# A nanobody against the ribonuclease P protein

The starting design is a 120-residue nanobody that lays its binding loops, the CDRs, across the strands and nearby loops of the ribonuclease P protein component from Planctomycetia. All structures and effects here come from comparing computed predictions, and none is measured.

Target sequence: MTDNRFPPQRRLRSREDFAIFYADHLHAADEVLVLLARRNGRDVTRLGLSVSRKVGNAVERNRWKRRLREVFRQCQADLPPGLDLVIRPRKGAACDYHAIRRSLLPLVRRAARKLQHASK

Starting design: EVQLVESGGGLVQPGGSLRLSCAASGFTDSPAVMAWFRQAPGKEREFVAESILGGSISYGASVVGRFTMSRDDSKNTVYLQMNSLRAEDTAVYYCAAIGWDDSGRSELYWGQGTLVTVSS

Co-folded model of the target and the binder:
Amino acid sequence: MTDNRFPPQRRLRSREDFAIFYADHLHAADEVLVLLARRNGRDVTRLGLSVSRKVGNAVERNRWKRRLREVFRQCQADLPPGLDLVIRPRKGAACDYHAIRRSLLPLVRRAARKLQHASK
Amino acid sequence: EVQLVESGGGLVQPGGSLRLSCAASGFTDSPAVMAWFRQAPGKEREFVAESILGGSISYGASVVGRFTMSRDDSKNTVYLQMNSLRAEDTAVYYCAAIGWDDSGRSELYWGQGTLVTVSS
């Protein structure tokens, strides 16, 4: 009953081990943003946004989307190429251009290094 | 509360086709990643396909060219069209999703699986 989502012990460990590895290689976060990243087989990095209802109302969420897109646009030449990014502001983070910019570049670089290690 | 429910599995002859569905419920925000995995008898779980929010789709080497994943965000459902099926495609197929929690951490969710058998 308590473990009905997972098969017998041997399968559970193997499935659980793979799941932890898979999630870790896609994820990076700091106090401002959460990032998921995947190689896309293209020459350019693309942006997807996931702005939670919990960061604010529709006006605040649209402000977040605009700021995230602007920062991405301004940083795009400095980002590692060939990634699809899903970016989500953390609950409680300030919607501030400079804070977002300071967060985005290091997070994307960290995620890119994790993805390079996974391919080896 | 979060549930992933796969359907569409069954018995099919080599060279045949099947379409799998995975309906997701209980997510407050759309999942960042939806994916298909499979586990054949006696083998470890194998990546099949994934869709990052915003439409990027990636495939495992053993299925590329034969399987097509699609996503219907209005129904919170992903599909796996499996063509040119082979005996080695026999497996339990699992839907997986990476969702968000309030702290901004990602969580991985699994369905219970649907059996696909490719046999004469």
């Amino acid at each position: 009953m308590t473990d009905n989502r997972f098969p017998p012990q041997r399968r559970l460990r193997s499935r659980e081990d793979f799941a932890i590895f898979y999630a870790d290689h896609l994820h990076a976060a700091d106090e401002v943003l959460v990032l998921l990243a995947r190689r896309n087989g293209r020459d350019v990095t693309r942006l997807g946004l996931s702005v939670s209802r919990k960061v604010g109302n529709a006006v605040e969420r649209n402000r977040w989307k605009r700021r995230l897109r602007e920062v991405f646009r301004q940083c795009q030449a400095d980002l590692p190429p060939g990634l699809d990014l899903v970016i989500r502001p953390r609950k409680g983070a300030a919607c501030d251009y400079h804070a977002i910019r300071r967060s985005l570049l290091p997070l994307v670089r960290r995620a890119a290094r994790k993805l390079q290690h996974a391919s080896k | 509360e979060v549930q992933l429910v796969e359907s569409g599995g069954g018995l099919v002859q080599p060279g045949g086709s099947l379409r799998l569905s995975c309906a997701a419920s209980g997510f407050t925000d759309s999942p960042a990643v939806m994916a298909w995995f499979r586990q054949a008898p006696g083998k470890e779980r194998e990546f099949v396909a994934e869709s990052i929010l915003g439409g990027s789709i990636s495939y495992g080497a053993s299925v590329v060219g034969r399987f097509t994943m699609s996503r219907d965000d209005s129904k919170n459902t992903v599909y796996l069209q499996m063509n040119s099926l082979r005996a080695e495609d026999t497996a339990v197929y699992y839907c997986a999703a990476i969702g968000w929690d309030d702290s901004g951490r990602s969580e991985l969710y699994w369905g219970q699986g649907t059996l696909v058998t490719v046999s004469s």

Numbering runs sequentially along each chain, without an antibody scheme. In CDR1, Asp29 forms a salt bridge with target Arg88. In CDR2, Glu50, Ile52 and Ser58 gather around target Arg38, while Ser56 hydrogen-bonds to target Asp84. In CDR3, Trp100 rests on target Val34, Leu36, Ser50, Val86 and Arg88, and Asp102 pairs with target Lys54.

Each candidate is built from, and compared with, the best design so far, called the parent sequence.

## Around the three loops

Ala32Asp + Glu50Asn lowers predicted binding relative to the parent sequence. Ala32 grazes target Leu36 and Val86, and Glu50 pairs with target Arg38. The candidate has no reliable pose, so either a charge beside hydrophobic residues or the loss of a salt bridge could be responsible.

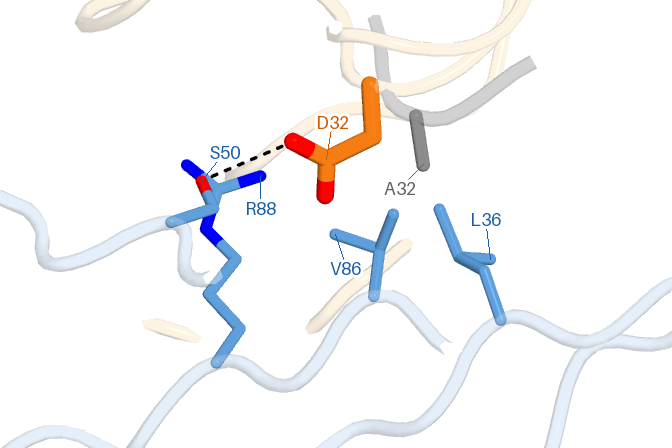
Ala32Asp beside target Leu36, Ser50, Val86 and Arg88, with the old side chain gray, the new one orange and target residues blue. Throughout, dashed lines are the polar contacts of just the one model drawn; only those that persist from model to model count as bonds in the text.

The predicted affinity of Trp100Tyr + Ser106Asn trails that of the parent sequence. Trp100 covers a largely hydrophobic patch, whereas Ser106 only brushes target His27. Tyrosine may suit the patch less well, but the docking is uncertain and the two changes cannot be separated.

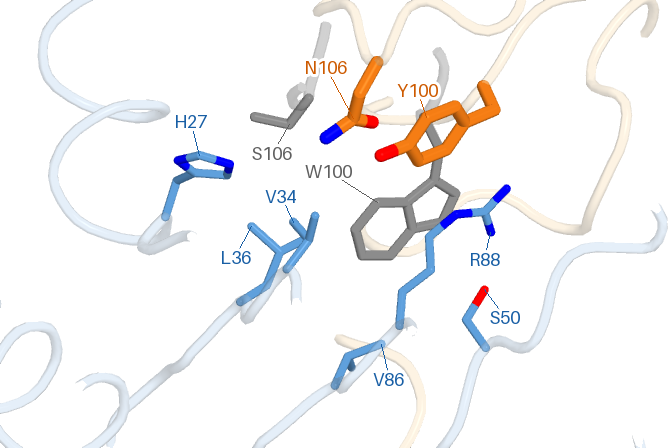
Trp100Tyr + Ser106Asn laid onto the earlier pose, with target His27, Val34, Leu36, Val86 and Arg88.

Arg105Lys is predicted to be inconsequential and is not kept. A glancing contact with target His27 disappears, while a shifted pose lets binder Ser56 hydrogen-bond to target Arg46. The arginine seems to contribute little.

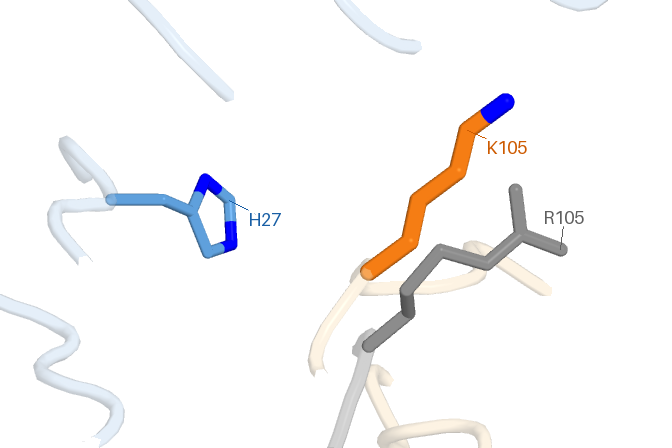
Arg105Lys near target His27.

Leu108Tyr is computed to be affinity-neutral, so leucine stays. Leucine has no steady partner here, whereas tyrosine lies against target Ala19 and Tyr22. The pose also moves, adding a backbone hydrogen bond from binder Thr28 to target Arg53. The contacts do not explain why these additions bring no benefit.

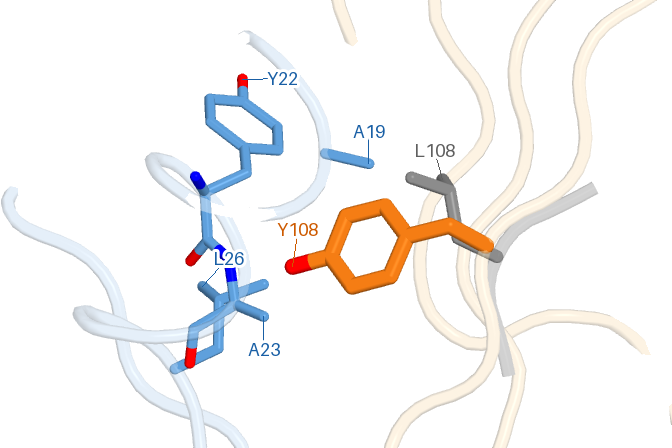
Leu108Tyr with target Ala19, Tyr22, Ala23 and Leu26.

If Asp29Ile is introduced, binding is expected to weaken. Aspartate touches target Ser52 and pairs with target Arg88. No dependable pose emerges for isoleucine, but it cannot form a salt bridge and probably suits this polar site poorly.

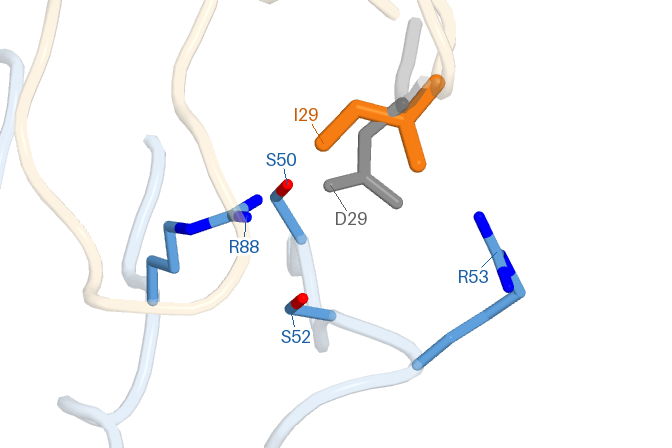
Asp29Ile laid onto the earlier pose, with target Ser50, Ser52, Arg53 and Arg88.

Arg105Gly leaves predicted binding level with the parent sequence, which remains the starting design. Both residues only skim target His27. As the pose shifts, contacts with target Arg46 and Phe18 appear and those with Lys54 and Arg90 go, perhaps an even trade.

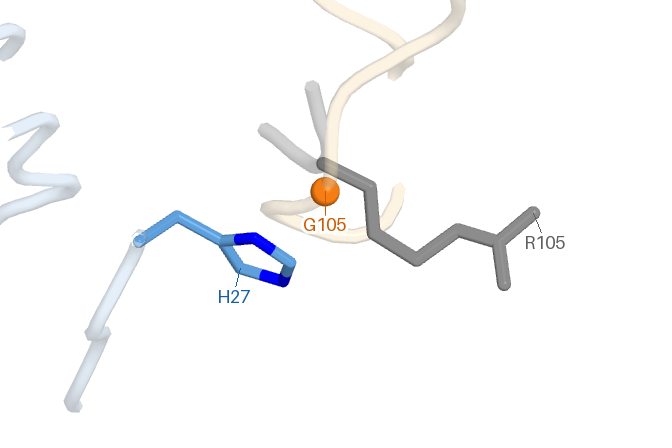
Arg105Gly near target His27.

## CDR2 and the strand surface

The predicted affinity of Ile52Phe + Ser106Val far exceeds that of the parent sequence, and both changes are carried forward. Isoleucine meets only target Arg38, whereas phenylalanine also reaches His25, Leu36, Ala37, Asp84 and Val86. Valine settles against target His27, and binder Ser56 gains a backbone hydrogen bond to Arg38. Both side chains plausibly fill underused space, but neither can be credited alone.

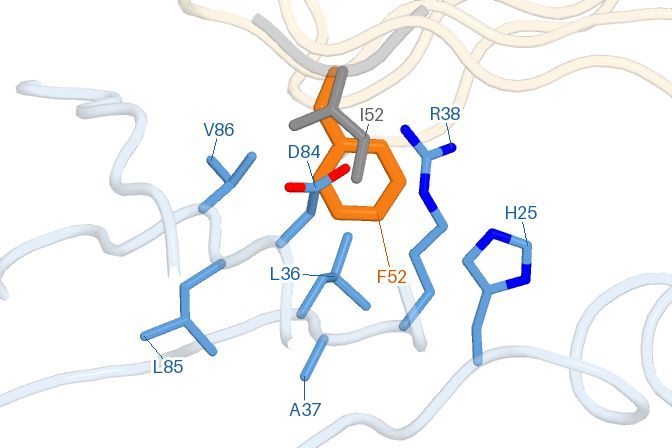
Ile52Phe among target His25, Leu36, Ala37, Arg38, Asp84 and Val86.

Ala32Trp is predicted to be severely detrimental. Alanine now sits against target Val86, and the candidate cannot be placed with confidence. There is probably no room for an indole ring.

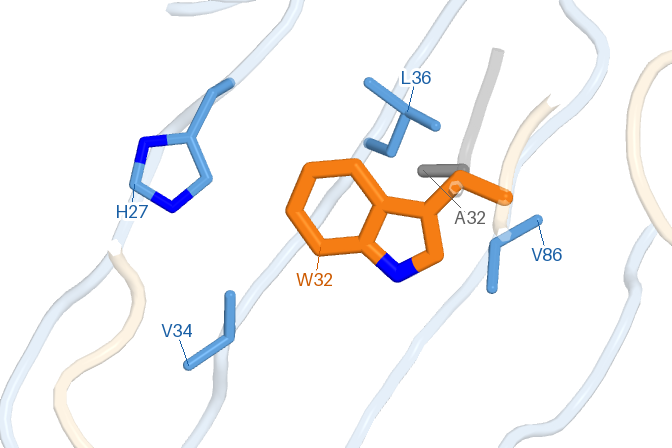
Ala32Trp with target His27, Val34, Leu36 and Val86.

Glu50Trp is computed to reduce affinity. Glutamate hydrogen-bonds to target His25 and forms a salt bridge with target Arg38, while tryptophan merely leans on His25. Bulk appears to be a poor substitute for these polar interactions.

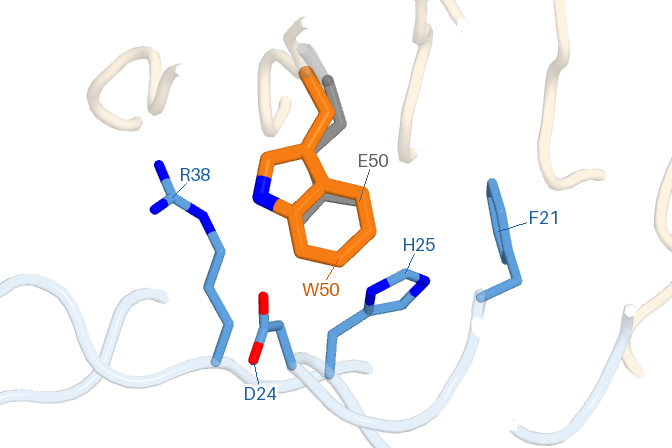
Glu50Trp with target Phe21, Asp24, His25 and Arg38.

If Phe52Val + Ser56Asp is introduced, binding is expected to weaken sharply. The broad footprint of binder position 52 shrinks to target Arg38 alone, and the pose moves. Aspartate gains salt bridges with target Arg42 and Arg46 but loses serine's backbone bond to Arg38. New charge pairs apparently do not cover the losses, although either change could be at fault.

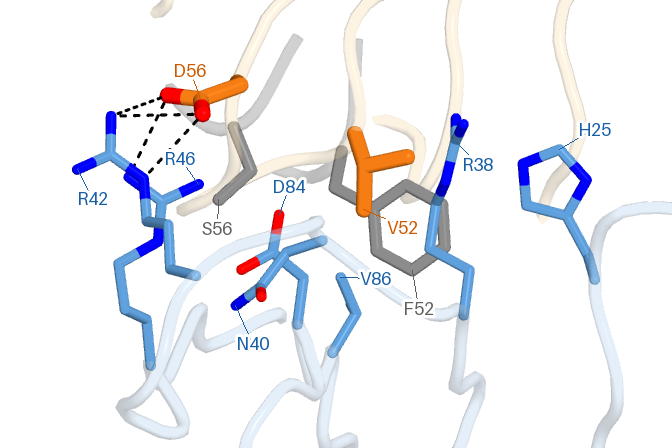
Phe52Val + Ser56Asp with target His25, Arg38, Arg42, Arg46, Asp84 and Val86.

Ser58Gln raises predicted binding and joins the parent sequence. Serine by now scarcely reaches target Arg38. Glutamine lies along it and hydrogen-bonds to the backbone of target Arg39, suggesting that a longer polar side chain closes a gap. Elsewhere, binder Thr28 bonds to target Ser52, and binder Asp29 meets target Val51.

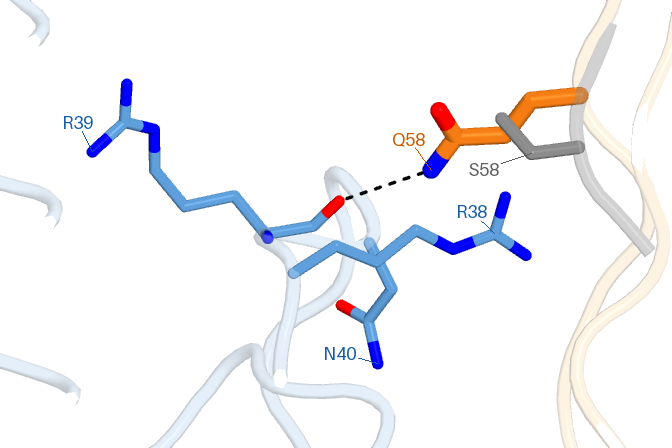
Ser58Gln with target Arg38, Arg39 and Asn40.

## CDR2 and CDR3 among the target's arginines

The predicted affinity of Gly55Arg + Arg105Tyr falls far below that of the parent sequence. Arg55 bonds to the backbone of target Leu47 but brings positive charge close to target Arg46. Tyr105 removes a similar charge conflict with target Arg11 and Arg13, yet finds no steady partner. The pose shifts, rearranging contacts along target Ser50 to Ser52. Repulsion or lost glycine flexibility is a plausible cause, though neither change is tested alone.

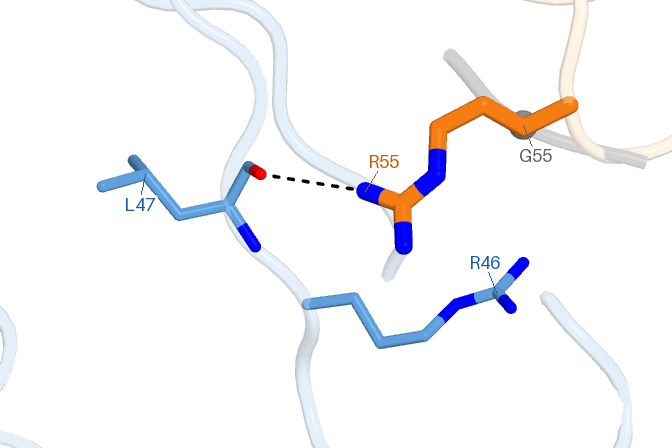
Gly55Arg near target Arg46 and Leu47, with the old binder laid onto the new pose.

Ser56Pro + Arg105Lys is predicted to be detrimental. In a shifted pose, proline keeps a backbone bond to target Arg38 and touches target Arg46, but loses serine's other hydrogen bonds to Arg38 and Asp84. Lysine makes no lasting contact. Proline, lacking both a hydroxyl and a backbone NH, is the likelier cause, although Arg105Lys was tested alone only on an earlier parent sequence.

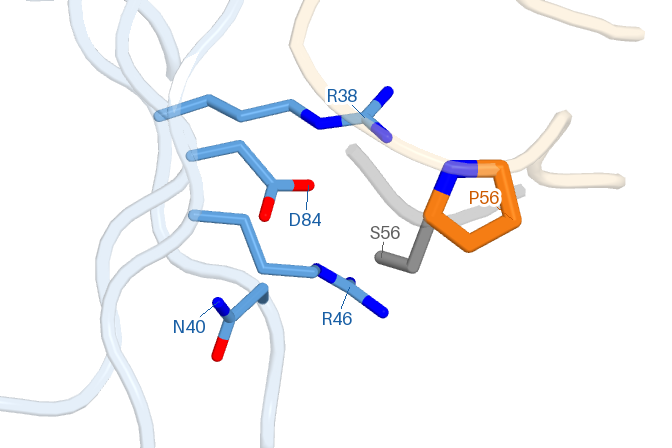
Ser56Pro with target Arg38, Asn40, Arg46 and Asp84.

Trp100Phe is computed to be affinity-neutral, and tryptophan stays. Phenylalanine still covers target His27, Val34, Leu35, Leu36 and Arg88, but gives up Val86 and the hydrogen bond to His27. The pose adjusts, bringing binder Phe37 onto target Phe18 and binder Glu44 onto target Arg13. A smaller aromatic ring seems adequate, perhaps helped by these framework contacts.

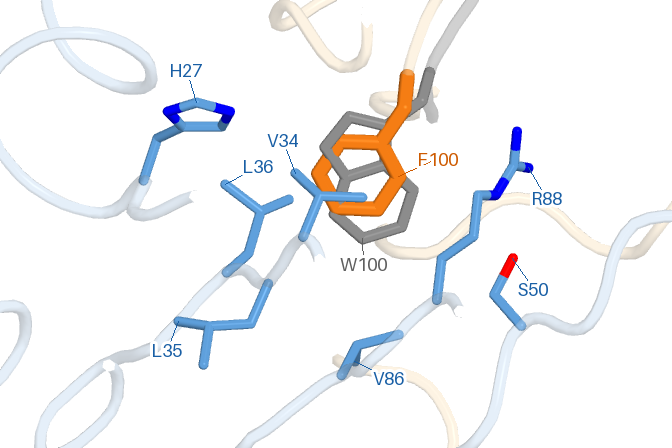
Trp100Phe with target His27, Val34, Leu35, Leu36, Val86 and Arg88.

## CDR1 and the target loop around Ser52

If Asp29Val is introduced, binding is expected to weaken greatly. In this parent sequence, aspartate hydrogen-bonds to the backbone of target Val51. Valine touches target Ser50 and Ser52, but its side chain offers no such bond. Binder Thr28 also loses its bond to target Ser52, and binder Leu53 leaves target Ser50. As with isoleucine, a branched hydrocarbon seems a poor replacement for the carboxylate.

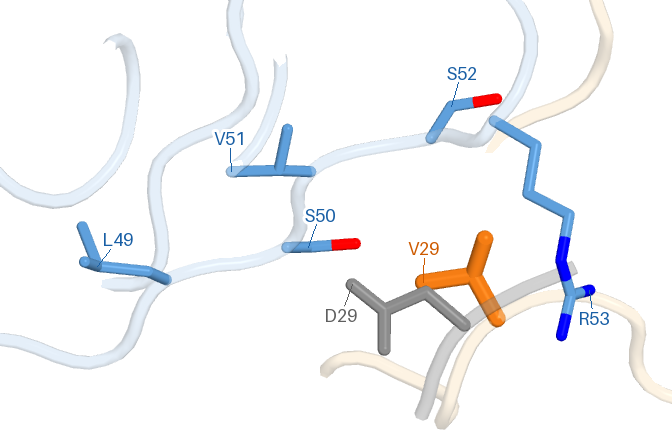
Asp29Val beside target Leu49 through Arg53.

Asp29Glu raises predicted binding over the parent sequence and is kept. Glutamate trades the contacts with target Val51 for packing against Ser50 and Ser52 and a salt bridge with Arg88. Its extra methylene probably restores a charge pairing that aspartate made in the starting design. The pose also shifts, so new framework contacts with target Phe18 and Arg13 may contribute, even as binder Glu50 leaves target His25.

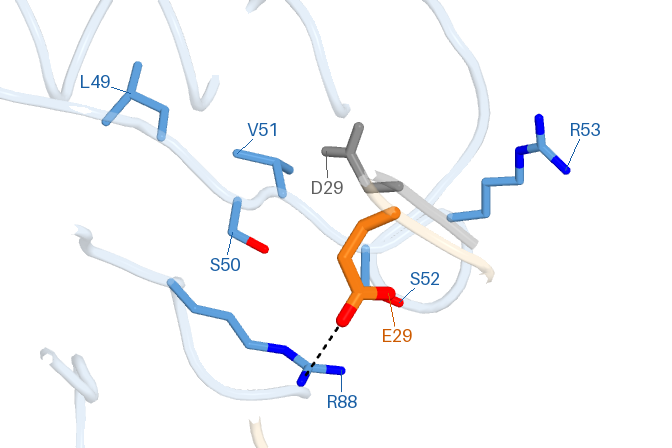
Asp29Glu with target Leu49 through Arg53, and Arg88.

## The whole interface

The best design carries Asp29Glu + Ile52Phe + Ser58Gln + Ser106Val. It is predicted to bind far better than the starting design, and its interface is modelled with confidence.

Final design: EVQLVESGGGLVQPGGSLRLSCAASGFTESPAVMAWFRQAPGKEREFVAESFLGGSIQYGASVVGRFTMSRDDSKNTVYLQMNSLRAEDTAVYYCAAIGWDDSGRVELYWGQGTLVTVSS

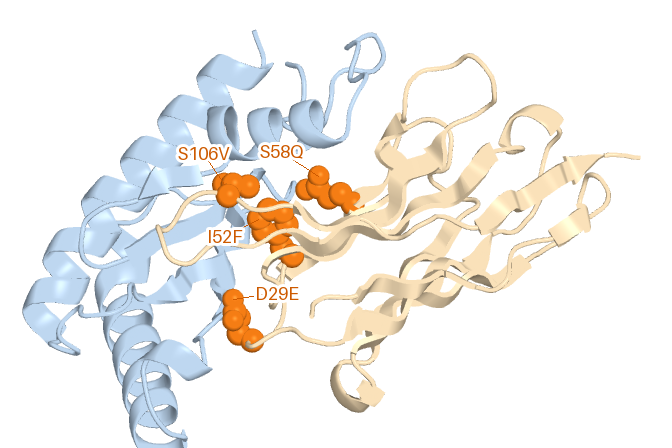
The final complex, with the target pale blue, the binder pale orange and side chains that differ from the start as orange spheres.

The predictions favor aromatic side chains at binder positions 52 and 100, covering the strand surface around target Leu36 and Val86. Phe52 is favored together with Val106, which rests on target Tyr22, Ala23 and His27. Position 100 accepts tryptophan or phenylalanine.

Around this core, they favor polar groups that reach specific partners: glutamate at 29 for target Arg88, glutamate at 50 for target Arg38, serine at 56 for target Asp84, and glutamine at 58 for the backbone of target Arg39. Binder positions 105 and 108 tolerate the single changes tried, without gain.

The predictions argue against bulk at position 32 and against hydrophobic replacements for the acids at 29 and 50. With less certainty, because these changes came in pairs, they also disfavor valine at 52, arginine at 55, and proline or aspartate at 56.